An antibody facing this site on a PASTA domain-containing protein from Clostridia had to satisfy opposite charges at once. The target offered an N-terminal loop that mixed acidic and hydrophobic side chains with exposed backbone, alongside strands rich in arginine.

Target sequence: MEAPDCLGFTLAEARKALTATGWQLQKYTYTGPRRPAPGEEDAGRVVRVRLVGAGQVDLVLAYVDTDHQ

Starting antibody Fv: VH: EVQLVQSGAEVKKPGASVKVSCKASGYTFFLHNMHWVRQAPGQGLEWIGGITPFNGYKFYRRKFQGRVTMTADTSTSTVYMELSSLRSEDTAVYYCARRNTIEASSFYWGQGTLVTVSS VL: DVQVTQSPSSLSASVGDRVTITCRSSESLEDDDGGNSLSWYLHKPGKAPQLLIYEASNRESGVPDRFSGSGSGTDFTLTISSLQPEDFATYYCQQFKGLKGTFGQGTKVEIK

Predicted structure:
Amino acid sequence: MEAPDCLGFTLAEARKALTATGWQLQKYTYTGPRRPAPGEEDAGRVVRVRLVGAGQVDLVLAYVDTDHQ
Amino acid sequence: EVQLVQSGAEVKKPGASVKVSCKASGYTFFLHNMHWVRQAPGQGLEWIGGITPFNGYKFYRRKFQGRVTMTADTSTSTVYMELSSLRSEDTAVYYCARRNTIEASSFYWGQGTLVTVSS
Amino acid sequence: DVQVTQSPSSLSASVGDRVTITCRSSESLEDDDGGNSLSWYLHKPGKAPQLLIYEASNRESGVPDRFSGSGSGTDFTLTISSLQPEDFATYYCQQFKGLKGTFGQGTKVEIK
Repeated sequence: MEAPDCLGFTLAEARKALTATGWQLQKYTYTGPRRPAPGEEDAGRVVRVRLVGAGQVDLVLAYVDTDHQ
Repeated sequence: EVQLVQSGAEVKKPGASVKVSCKASGYTFFLHNMHWVRQAPGQGLEWIGGITPFNGYKFYRRKFQGRVTMTADTSTSTVYMELSSLRSEDTAVYYCARRNTIEASSFYWGQGTLVTVSS
Repeated sequence: DVQVTQSPSSLSASVGDRVTITCRSSESLEDDDGGNSLSWYLHKPGKAPQLLIYEASNRESGVPDRFSGSGSGTDFTLTISSLQPEDFATYYCQQFKGLKGTFGQGTKVEIK
């Protein structure tokens, strides 16, 4: 079964989509020069989804220029 | 089976707008981004942008910012790309494409829509 | 935006030749887990692009063994070990490190 394409999702949206489709988030990380302060993890967007096991994904998030759209 | 079916060819004059549709089937529409790519005659593939139907988030190549609008209609499982202020260099075949998340970086492609901009 | 540049822009070759195409990225495509978000496509006029290689080195299902990808970080290579008549086409690399994918300008492989 194919995982949701979480690219462009916030972390909260990605968690919801993964849960709704029976996929588990193993971990997430941020990349790029900017990192969220505690409690601001939802400010960035998913830029990569990686299969890491049966029914499990890792997410990579970043702050993206499209925050102004 | 994932299928992406695009609207038919269009002929437009400079300064006009064009709206190309891409109807999706065979998957849960709002869980996957839709991308648009074009190829002008004698040119390479050029990524235009994409849309996240789940939340309406849009991400455009800077070159097209201000001229392109992408929308999604979940009730019909259709994504639209509208390009305004058309010029002759916008003549191209426009493709919609959906990413295959299992095989990272692979895409399901629409059949293409020829847009011709001529006076 | 991340830029990718292909070399050469075109080449002439005969059936049976070994063909090498390179792709250079303006920034590393390697993630913290060692994966590289770089794909190679084959494109013929009037057809949708066909995926050949994903994540730099993984051959897509159904793609012949003569196609191989290598490289990491900023420098990547597509190799066709023995060119076949159906391989005369334009080849593209594409990066998807972030949300905004970009293609190389293409490499046209023509019959000599």

All structures and binding effects described here were computed, and none was measured. H: and L: mark the binder's heavy and light chains, and residues without a prefix belong to the target. Numbering runs sequentially along each chain and follows no antibody scheme.

In the starting model, the heavy-chain loops gripped the stretch from E2 to F9 and reached the helix at E13, while light-chain carboxylates paired with R48 and R50. Each variant was built on the best design so far, called the working design, and judged against it.

The substitution H:N33S, if tested, was expected to come out far ahead of the starting design. In CDR-H1, asparagine had lain against D5 and L7 and hydrogen-bonded to the L7 backbone. Serine gave up that bond but kept the L7 packing and its own backbone bond to D5, and added a side-chain hydrogen bond to D5. A short hydroxyl probably suited this aspartate better than the longer amide did. This variant became the working design.

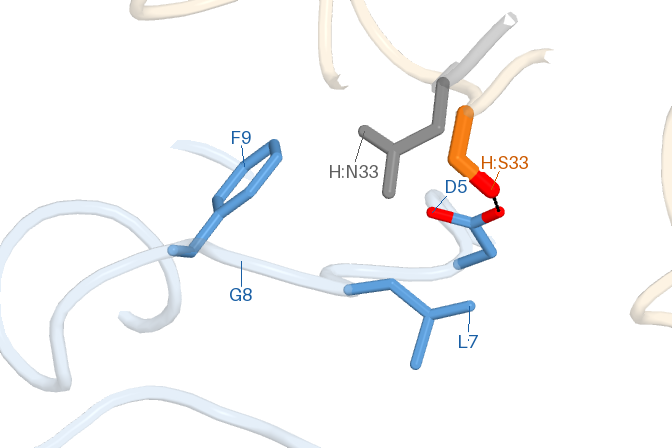
H:N33S, with the old side chain in gray, the new one in orange, and target residues D5, L7, G8 and F9 in blue. Here and below, any dashes link polar atoms that lie close in one sampled model; some don't hold up in repeat predictions, and the text doesn't count them.

Given H:L31W and H:H32K together, predicted binding dropped. In CDR-H1, tryptophan extended leucine's P4 contact to A17, A20 and T21. Lysine traded histidine's P4 packing for a salt bridge with E2 and a bond to the A3 backbone, while L:F96 lost a backbone bond to R48. The richer local contacts did not explain the decline, and neither substitution was kept.

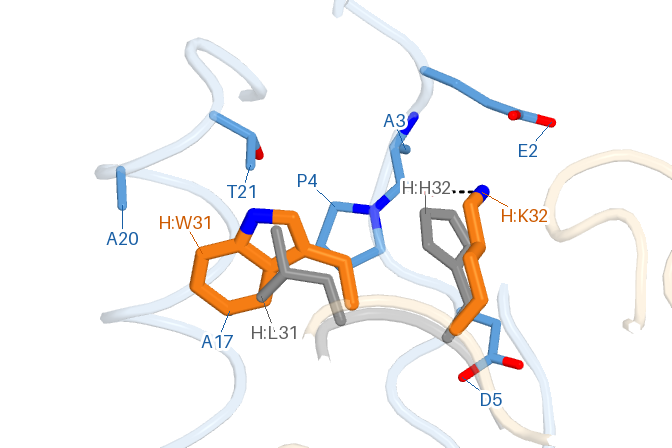
H:L31W and H:H32K beside E2 through D5, A17, A20 and T21.

For this binder, H:Y57G was predicted to hinder binding. The CDR-H2 tyrosine had rested against R45 and hydrogen-bonded to the D65 backbone, whereas glycine made no lasting contact. New packing between H:F59 and L7 apparently could not make up for the missing side chain, and tyrosine stayed.

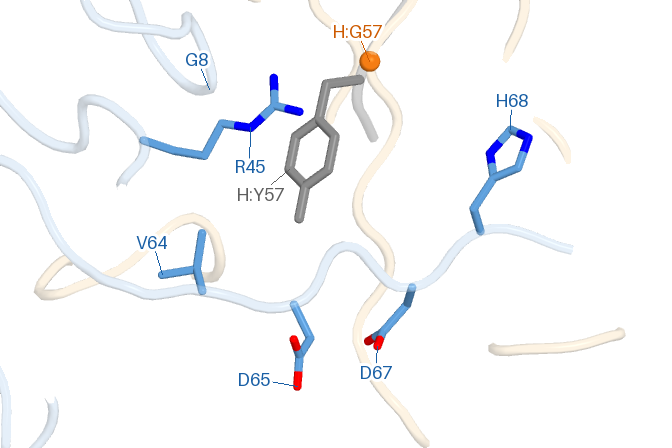
H:Y57G near G8, R45, V64 and D65.

With H:L31Y, the binder was expected to hold the target about as before. Tyrosine preserved the P4 packing and the backbone bond to D5, and also reached A17 and T21 on the helix. That extra surface seemed to be worth little, so leucine remained.

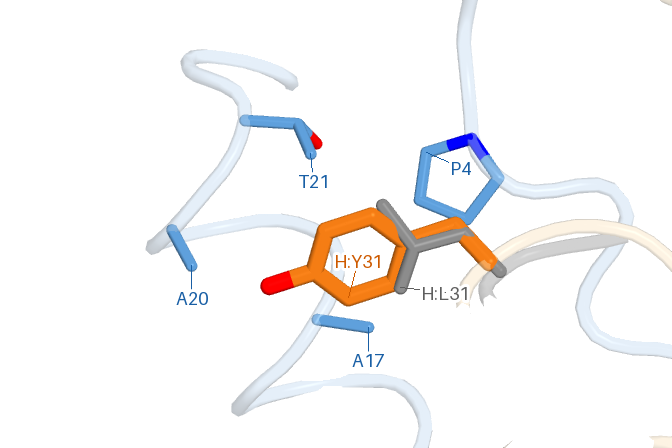
H:L31Y with P4, A17, A20 and T21.

A test of H:N100K with L:E55N was expected to place the variant behind the working design. In CDR-H3, H:N100 had only grazed E2, and lysine found no stable partner. In CDR-L2, asparagine surrendered the glutamate's salt bridge to R50 and merely brushed R48. Removing a charge opposite the arginines was a plausible cause, but bonds to A3, R35 and D65 also disappeared, and the substitutions were not separated. Both were discarded.

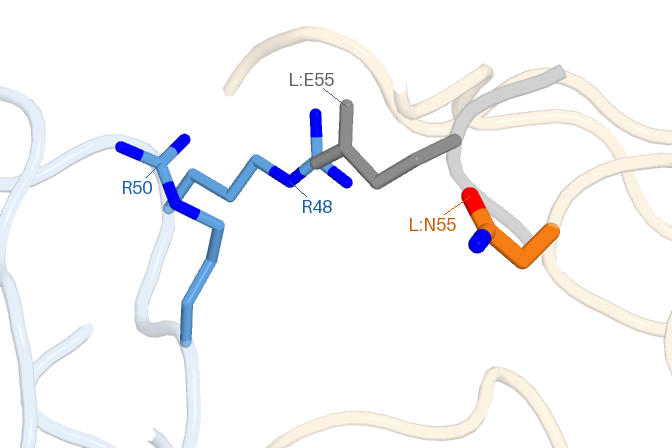
L:E55N opposite R48 and R50.

Modelled binding, given H:L31M and L:L99F, fell. Methionine added A17 to the leucine's contacts, and phenylalanine in CDR-L3 added R45 to a patch comprising L7, G8, V47 and V64. Elsewhere, hydrogen bonds to D65 and R48 and a salt bridge to R35 were lost. The new packing may have displaced polar partners, though neither substitution could be blamed alone. Both leucines stayed.

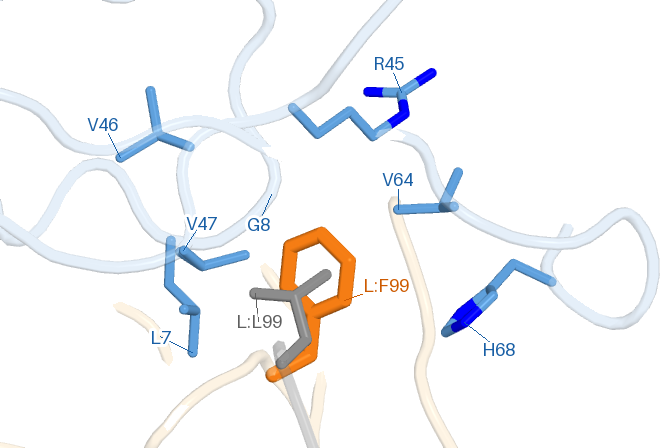
L:L99F among L7, G8, R45, V47 and V64.

The substitution H:N55Q severely hindered predicted binding. This CDR-H2 asparagine had hydrogen-bonded to both E13 and the G8 backbone. Glutamine lay against F9 and E13 but made neither bond, while neighbouring H:T52 lost its bond to L7 and H:F54 lost its packing. One extra methylene apparently misplaced the amide and unsettled the loop around it, so asparagine was retained.

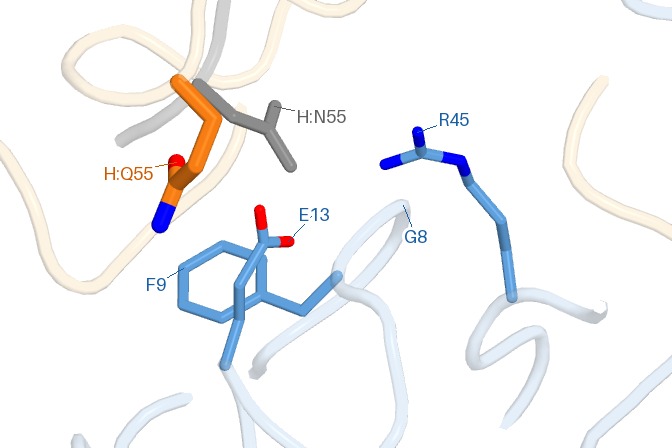
H:N55Q beside G8, F9, E13 and R45.

With H:F54W, the binder was predicted to bind less avidly. Tryptophan covered F9 and E13, as the CDR-H2 phenylalanine had, and also touched A17. These contacts gave no clear reason for the loss, although the fused ring may have fitted less comfortably. It was not carried forward.

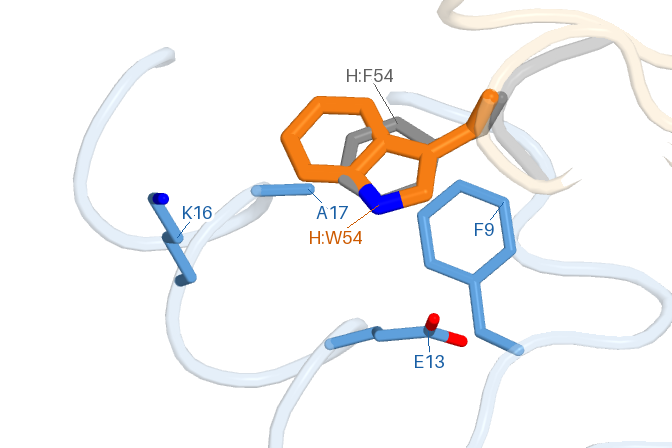
H:F54W with F9, E13, K16 and A17.

If tested, L:F96Q was expected to finish level with the working design. Both residues at this CDR-L3 position bonded to R48 through their backbone, which probably explained why such different side chains were interchangeable. Phenylalanine was left in place.

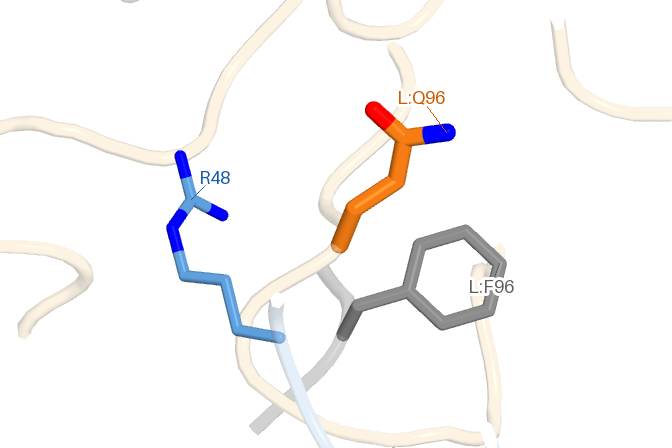
L:F96Q next to R48.

Given H:F54Y and L:S37Y, computed binding rose. H:Y54 kept the ring packing against F9 and E13. In CDR-L1, L:Y37 still lay against R48, but hydrogen-bonded to R50 where serine had bonded to R48. Nearby, L:D31 and L:D32 gained bonds to T31, although L:D31 lost its R50 salt bridge and L:F96 its R48 bond. The light-chain loop may have found a better seat, but the credit could not be divided. Both substitutions entered the working design.

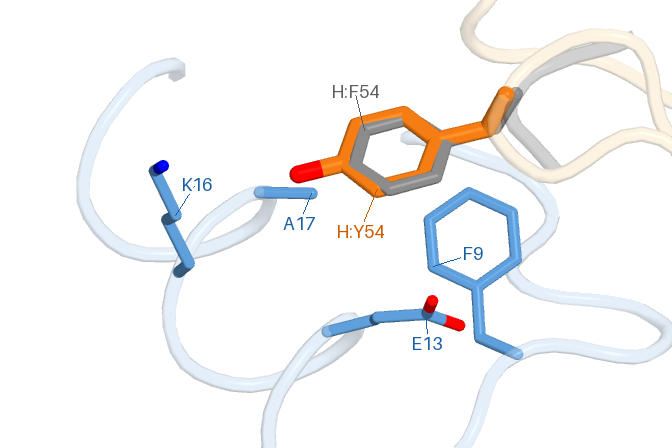
H:F54Y with F9, E13, K16 and A17.

For this binder, H:H32F with H:T101V was predicted to be binding-neutral. Phenylalanine spread histidine's E2 and P4 packing to A3 and D5. In CDR-H3, valine still touched D5 and V49 but, lacking a hydroxyl, lost threonine's bonds to the A3 and D5 backbone. Either the effects cancelled or both were small, and the pair was not adopted.

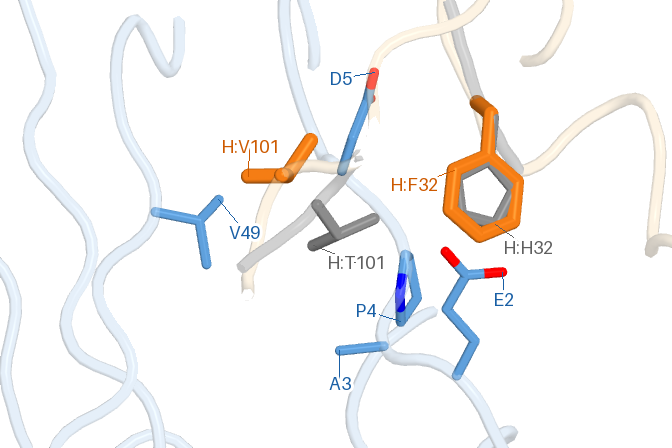
H:T101V and H:H32F around E2 through D5 and V49.

With L:G35Y, the binder was expected to grip the target less tightly. Glycine in CDR-L1 had made no persistent contact, whereas tyrosine leaned on R50. Neighbouring aspartates gained salt bridges to R50 and K27, but L:D31 and L:D32 lost their bonds to T31. Glycine may have permitted a loop shape that tyrosine disturbed, and it was kept.

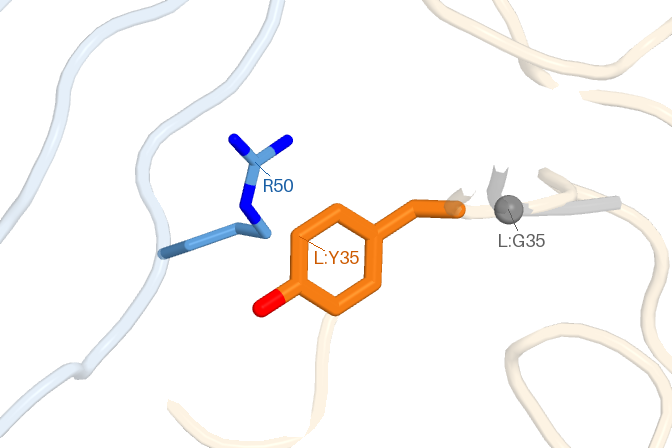
L:G35Y beside R50.

Tested alone, H:H32F was expected to come out even with the working design. The ring again added A3 and D5 to histidine's contacts, without evident benefit. This suggested that H:T101V had also been nearly neutral in the earlier pair, despite its lost hydrogen bonds. Histidine stayed.

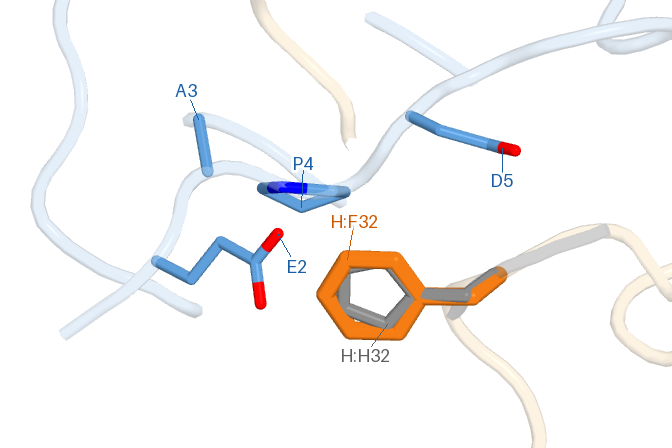
H:H32F along E2, A3, P4 and D5.

Predicted binding, given H:F59L and L:Y37D, declined. In CDR-H2, leucine abandoned phenylalanine's L7 packing and only skimmed Q69. Aspartate formed a salt bridge to R48 in place of tyrosine's bond to R50, and the neighbouring bonds to T31 vanished again. The added charge pairing apparently did not repay these losses, though either substitution could have been responsible. Neither was kept.

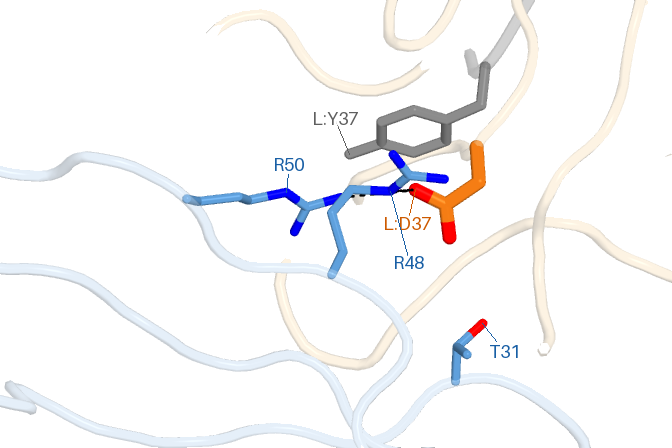
L:Y37D near T31, R48 and R50.

Together, H:L31Y and H:E103Q were neutral for modelled binding. Tyrosine once more reached beyond P4 to A17 and T21, while neither glutamate nor glutamine in CDR-H3 engaged the target steadily. A salt bridge appeared between H:R62 and D65 as another disappeared between L:D33 and R50. The working design was unchanged.

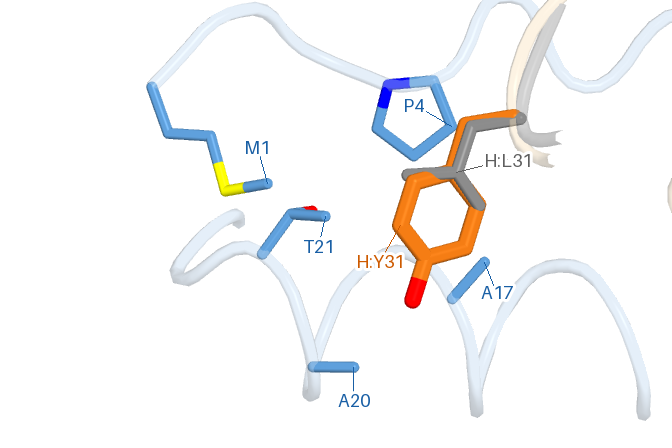
H:L31Y with M1, P4, A17, A20 and T21.

With H:Y57H and H:T101W, the binder was predicted to bind far less avidly. Histidine scarcely reached G8 or R45, where tyrosine had packed against the arginine. Tryptophan kept threonine's packing partners but lost its bonds to the target backbone, and L:D33 lost its R48 salt bridge. Because valine had shed the same hydrogen bonds with little apparent cost, tryptophan's bulk, the weakened R45 contact, or both seemed likelier causes. The pair was rejected.

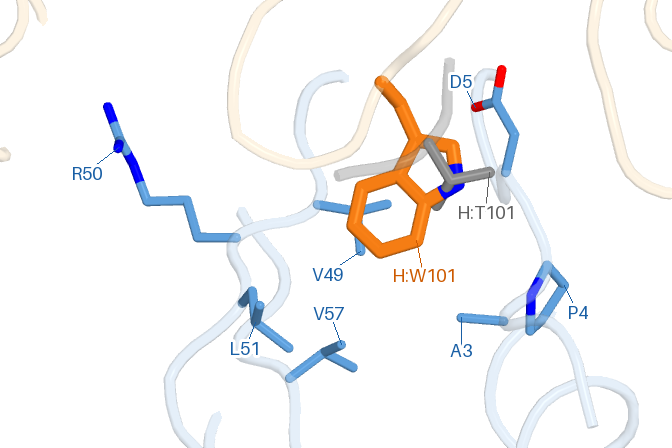
H:T101W among A3, P4, D5, V49 and L51.

The best design overall carried H:N33S, H:F54Y and L:S37Y. It was predicted to bind far better than the starting antibody, and its interface was modelled with confidence.

Final sequence: VH: EVQLVQSGAEVKKPGASVKVSCKASGYTFFLHSMHWVRQAPGQGLEWIGGITPYNGYKFYRRKFQGRVTMTADTSTSTVYMELSSLRSEDTAVYYCARRNTIEASSFYWGQGTLVTVSS VL: DVQVTQSPSSLSASVGDRVTITCRSSESLEDDDGGNYLSWYLHKPGKAPQLLIYEASNRESGVPDRFSGSGSGTDFTLTISSLQPEDFATYYCQQFKGLKGTFGQGTKVEIK

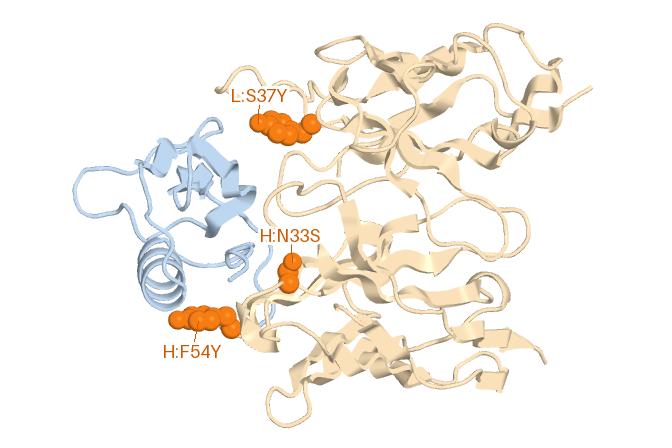
The final complex, with the target in pale blue, the binder in pale orange, and side chains that differ from the start as orange spheres.

Against the target's N-terminal loop and E13, the predictions favored short, accurately placed polar side chains: serine at H:33 for D5, and asparagine at H:55 for G8 and E13. Around them they favored single aromatic rings, with H:Y54 on F9 and E13, H:Y57 on R45 and, less certainly, H:F59 on L7. Opposite R48 and R50 they favored an acidic light-chain surface that included L:E55, together with tyrosine at L:37, although the evidence for those two positions came from paired substitutions. Glycine at L:35 was also preferred, and a compact residue at H:101 looked safest.

The predictions argued against lengthening H:N55, stripping the side chain from H:57, placing tryptophan at H:54, or adding bulk at L:35. Larger side chains at H:31 and H:32 touched more of the target without improving predicted binding, so a close fit to its polar groups appeared to matter more than extra coverage.